Mutating a minibinder against ribosomal protein S16

Target, 30S ribosomal protein S16 from Streptococcus: MVEITYIDSYKQERVLNYDSLEDFFRAFAGCLTVPDYLKVNKVTINEQDIHYSGQIGDLYRDMQTRDLSAYL

Starting binder: SSLSFDEFFEKVEKIAEEIAEKNKGKKPEEVIDEVVEELKKDPEVREFTREYPYVVVREIVKAIAKVMGIEDPEYIERLKDYMLREIIRRQ

The two are predicted to dock like this:
Amino acid sequence: MVEITYIDSYKQERVLNYDSLEDFFRAFAGCLTVPDYLKVNKVTINEQDIHYSGQIGDLYRDMQTRDLSAYL
Amino acid sequence: SSLSFDEFFEKVEKIAEEIAEKNKGKKPEEVIDEVVEELKKDPEVREFTREYPYVVVREIVKAIAKVMGIEDPEYIERLKDYMLREIIRRQ
Repeated sequence: MVEITYIDSYKQERVLNYDSLEDFFRAFAGCLTVPDYLKVNKVTINEQDIHYSGQIGDLYRDMQTRDLSAYL
Repeated sequence: SSLSFDEFFEKVEKIAEEIAEKNKGKKPEEVIDEVVEELKKDPEVREFTREYPYVVVREIVKAIAKVMGIEDPEYIERLKDYMLREIIRRQ
């Protein structure tokens, strides 16, 4: 389970949820309804914080370029 | 035979940076036009772009914006929309 907590345009915390890494990569490889420049506060995989720091638009590359096997 | 995501990200970033550096006096849309044509020259990059156009657009426009000093996030989003349309139109 992938959970992404971000700050929307109205300065409110919002959450995106995906059942799997596969679902996350499929969604983030396409057109998102969330602007790329919004700040991400936290990303968890199976309730484990992966310590991502950055924007929505940089998350796909970050997740594709690190070893996530420890969180599965 | 196929590029890893790491190799792909570095390759498209380098293409975007080099073209933007040579063309700082032009409109960002003209830089994007040149990048779109350059992406077609390597079959592996062309195939990846066809499969992952949103990923490519995100990385290219980020690199162009960095080199050209473009900071307005709404303008950057419009440039991404522009590039996506050009990739699709030229397919």

All structures and binding changes here come from a model's predictions, not from measurements.

Trial 1. Q: Judge the Y54L/E59K/E74K variant: does predicted binding drop? A: Yes, steeply, and the model finds no reliable complex. In the starting binder, Y54 rests on target G30 and C31, E59 forms a salt bridge with target R61, and E74 hydrogen-bonds to target Y37. A lysine at 59 would likely repel R61, but the mutations are not tested separately.

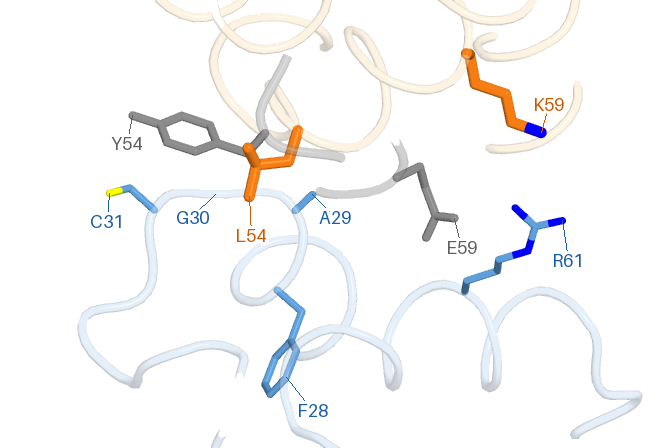
Y54L and E59K near target G30, C31 and R61, with old side chains gray, new ones orange and target residues blue. These views use one predicted model apiece and draw its polar contacts as dashes; the discussion ignores those that don't recur across predictions.

Trial 2. Q: Is F5Y/Y54R/R78A predicted to outperform the running best? A: No, it badly underperforms, with no dependable pose. Binder F5, in helix 1, lies against target Y60 and Q64, while binder R78 has no steady contact. Adding a hydroxyl at 5 and replacing the ring at 54 may disturb two packing sites at once.

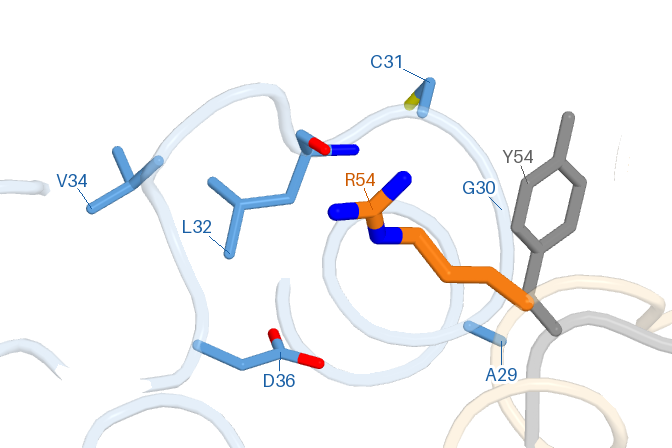
Y54R beside target G30, C31 and D36.

Trial 3. Q: Suppose F5Y/Y54R/I88R were present. Would the modelled binder be poorer? A: Yes, much poorer. Binder R54 gains a salt bridge to target D36 and a backbone hydrogen bond to A29, but Y5 only grazes target Y60 and Q64. Helix 1 also loses its contacts with target T65 and its salt bridge to R61, which may outweigh the gains. Binder position 88 stays off the interface.

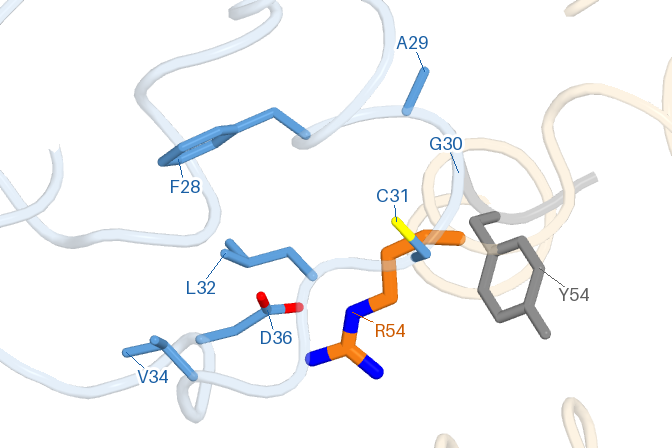
Y54R near target A29, G30 and D36.

Trial 4. Q: Y54F/E59S/E74D: good idea or bad for predicted binding? A: Bad; it falls sharply, and the binder cannot be placed with confidence. The ring at binder position 54 survives, but serine cannot form a salt bridge with target R61, and the shorter D74 may not reach target Y37.

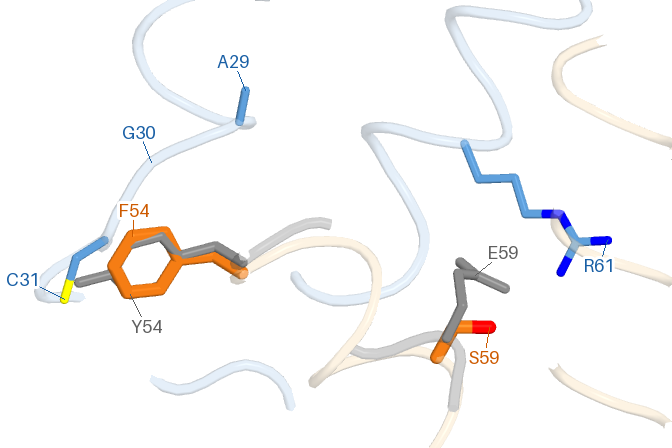
Y54F and E59S with target G30, C31 and R61.

Trial 5. Q: Is the computed effect of F9Q/Y52F/V55I on affinity positive, negative or null? A: Strongly negative, leaving no trustworthy pose. Binder F9 sits against target Y60, R61 and T65, loop residue Y52 against target A29, and V55 against target A29 and Y60. Polar glutamine may be a poor substitute for the ring, and isoleucine may crowd its site.

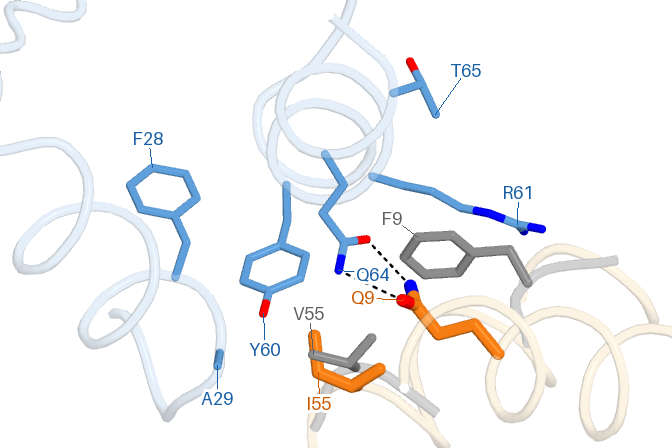
F9Q and V55I among target A29, Y60, R61 and T65.

Trial 6. Q: Does F5Y/F9M/E77Q lower predicted binding? A: Yes, greatly, and no convincing complex forms. Binder E77 touches target Y37 and lies near the like-charged D36, so neutralizing it could relieve repulsion. Any such benefit is hidden, perhaps because both phenylalanines facing the target helix change too.

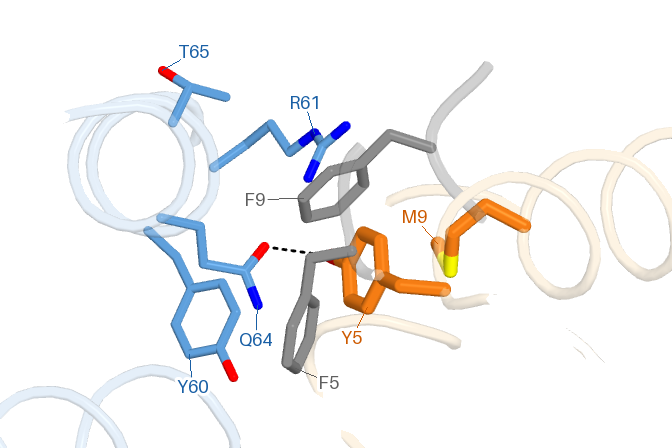
F5Y and F9M facing target Y60, R61, Q64 and T65.

Trial 7. Q: Is it correct that K62I beats the running best in the model? A: No, it falls far behind, and its pose is uncertain. Binder K62, in helix 4, forms a salt bridge with target D58, despite the nearby positive R61. Isoleucine cannot pair with an acid, which suggests that this bridge matters.

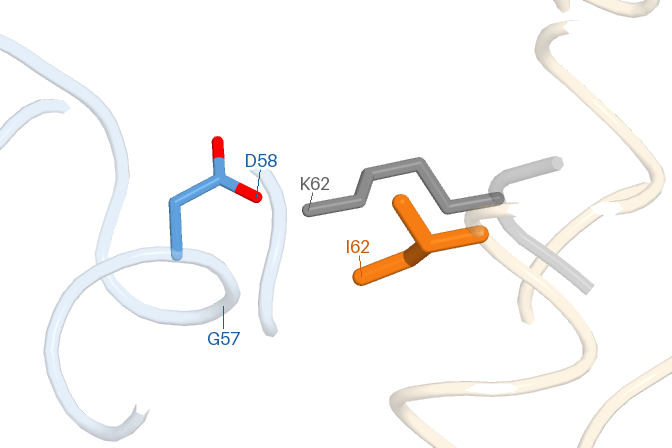
K62I beside target G57 and D58.

Trial 8. Q: With K62R, would the binder be expected to bind more poorly? A: Yes, though the loss is smaller than with isoleucine. Binder R62 keeps both the bridge to target D58 and the like-charge approach to R61, so the contacts do not explain the drop. The bulkier arginine tip may fit less well.

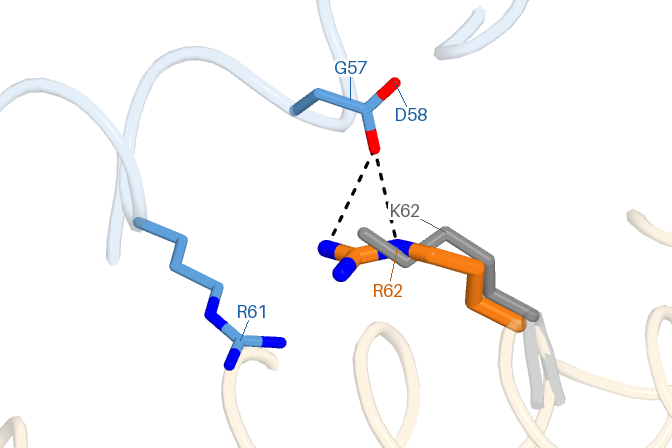
K62R near target G57, D58 and R61.

Trial 9. Q: How about Y54K/E74Y/E77D, good or bad for modelled binding? A: Bad, by a wide margin. Binder K54 hydrogen-bonds to the target backbone at A29 and L32, and D77 escapes the repulsion from target D36. However, Y74 touches target Y37 without the former hydrogen bond, binder F9 leaves target Y60 and T65, and binder D6 leaves T65. As in trial 3, new bonds at 54 accompany a loosened helix 1.

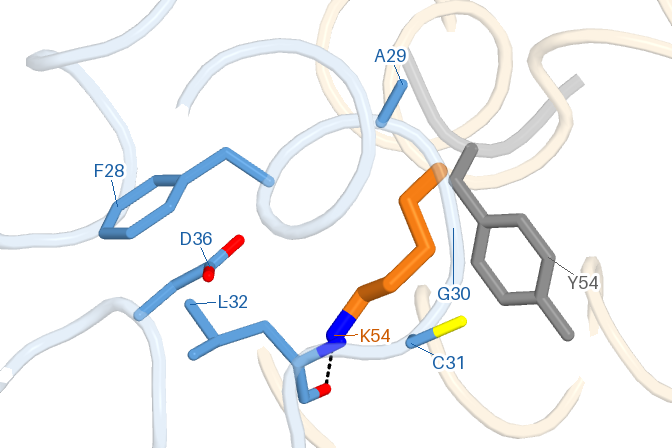
Y54K beside target A29, G30 and L32.

Trial 10. Q: Which way does E13D/R58E/K80F move predicted affinity? A: Far down, with no reliable docking. Binder E13 pairs with target R61, while binder R58 and K80 both pair with target D36. R58 also hydrogen-bonds to the backbone of target F28. Removing both positive partners of D36 and placing an acid nearby is a plausible cause.

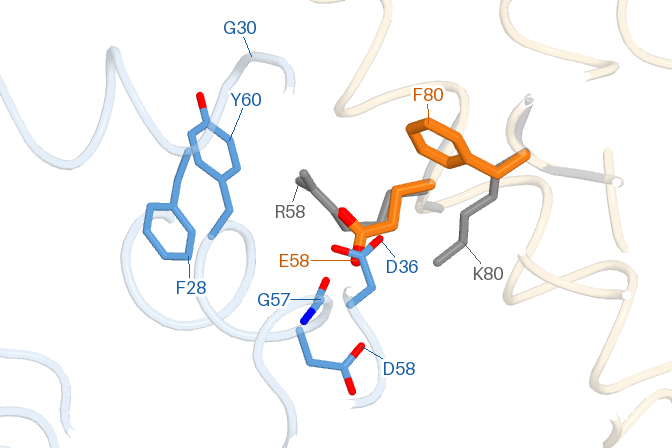
R58E and K80F laid onto the earlier design's pose, near target F28, D36 and G57.

Trial 11. Q: Judge F5H: does computed binding drop? A: Yes, heavily, and the model settles on no clear pose. Histidine keeps a ring at binder position 5, but a smaller, more polar one. Packing against target Y60 and Q64 seems to need phenylalanine's nonpolar face.

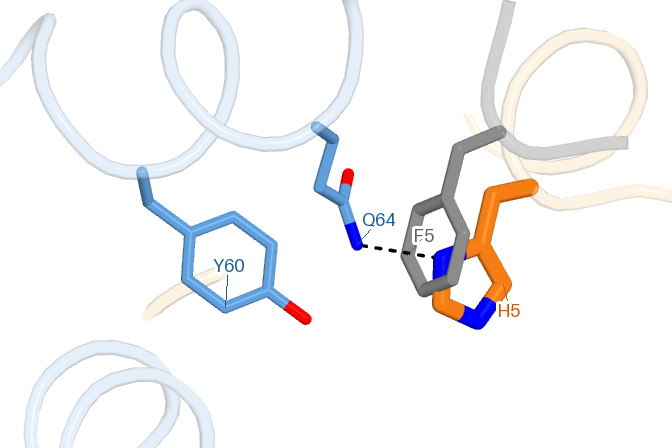
F5H next to target Y60 and Q64.

Trial 12. Q: Does E13D outperform the running best in predicted binding? A: It does, and it is carried forward. Binder D13, in helix 1, keeps the salt bridge to target R61. Binder E59 now also packs against R61, while binder D6 slips from target T65. The shorter acid may hold R61 in a better position between the binder's helices. This also points to R58E or K80F behind the loss in trial 10.

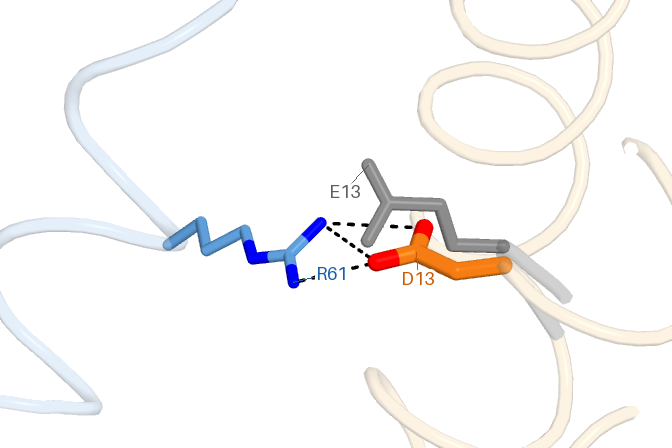
E13D with target R61.

Trial 13. Q: Suppose Y54Q/E59N/E74D were added. Would the modelled binder be poorer? A: Yes, poorer than the running best, which now has D13. Binder Q54 still lies on target G30 and C31, but N59 offers target R61 a hydrogen bond in place of a salt bridge, and D74 loses target Y37. Binder F5 also leaves target Y60. These losses may outweigh binder D6 regaining target T65.

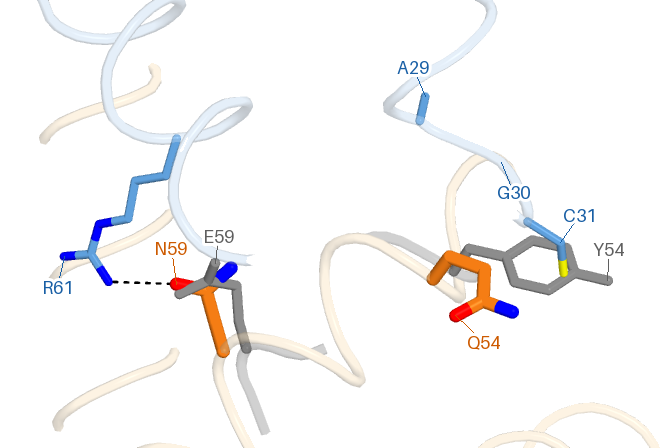
Y54Q and E59N near target G30, C31 and R61.

Trial 14. Q: F5Q: good idea or bad for expected affinity? A: Bad; it drops a long way. Binder Q5 still touches target Q64 but loses Y60, and binder F9 comes off target T65. Together with F5H, this suggests that a nonpolar ring at 5 helps seat helix 1.

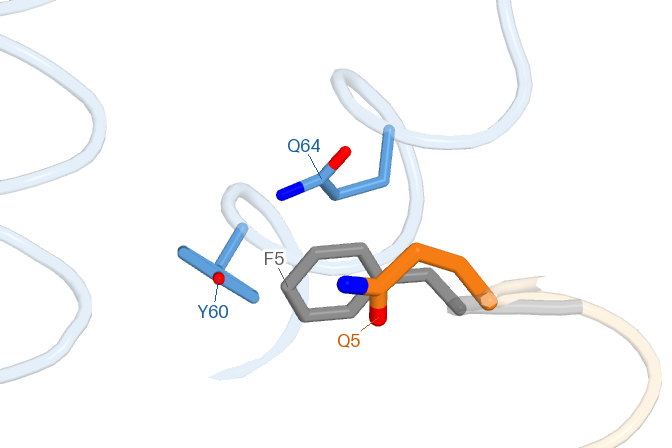
F5Q beside target Y60 and Q64.

Trial 15. Q: Is the predicted effect of D6N/A16G/V56T positive, negative or null? A: Positive, and all three are kept. Binder N6 rests on target T65, which D6 only brushed, while binder positions 16 and 56 have no steady target contact before or after. The neutral amide may suit T65, but the gain cannot be assigned to one mutation. It comes even though binder R58 loses its salt bridge to target D36.

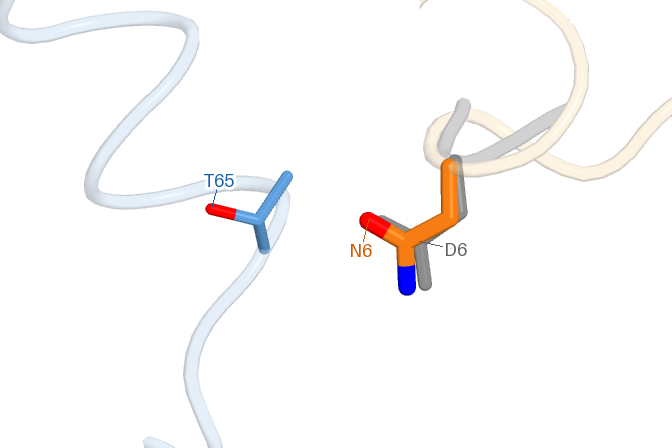
D6N next to target T65.

Trial 16. Q: Judge V57A/I60V/A63P: does predicted binding drop? A: No, it climbs, and this becomes the running best. None of these helix 4 positions steadily touches the target. Yet binder K62 gains a hydrogen bond to the backbone of target G57 and sheds its close approach to R61, while binder E77 gains one to the backbone of target D36. Smaller side chains and a proline may subtly reposition the helices, though their separate roles are unknown.

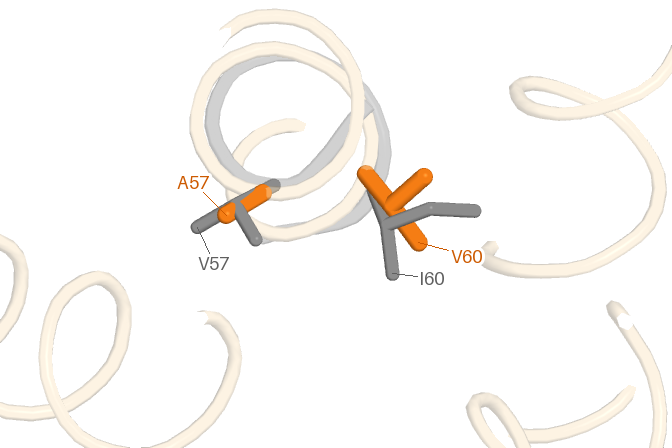
V57A and I60V in the binder, with no target residue close enough to be drawn.

The best design overall carries D6N/E13D/A16G/V56T/V57A/I60V/A63P. It has a confidently modelled interface and is predicted to bind far better than the start.

Final binder: SSLSFNEFFEKVDKIGEEIAEKNKGKKPEEVIDEVVEELKKDPEVREFTREYPYVTAREVVKPIAKVMGIEDPEYIERLKDYMLREIIRRQ

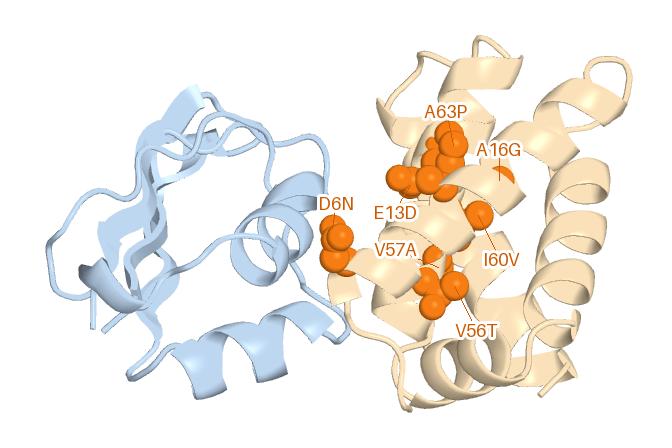
The whole final complex, with the target pale blue, the binder pale orange and side chains that differ from the start as orange spheres.

What does this target want? The predictions favor nonpolar packing around target Y60, supplied by binder F5, F9 and V55, with N6 against target T65. They also favor matched charges: acids at binder 13 and 59 for target R61, with aspartate preferred at 13, and lysine at binder 62 for target D58. At the target's D36 and Y37 loop, the favored design keeps binder R58 and K80 by the acid and P73, E74 and E77 on the ring. Binder Y52 and Y54 cover target A29 to C31. Every variant replacing Y54 fares worse, though always with other mutations present.

The predictions argue against polar replacements for binder F5, isoleucine or arginine at 62, and stripping the positive charges that face target D36. They favor keeping the main contacts intact while trying small changes at the edge of the interface and in the helices behind it.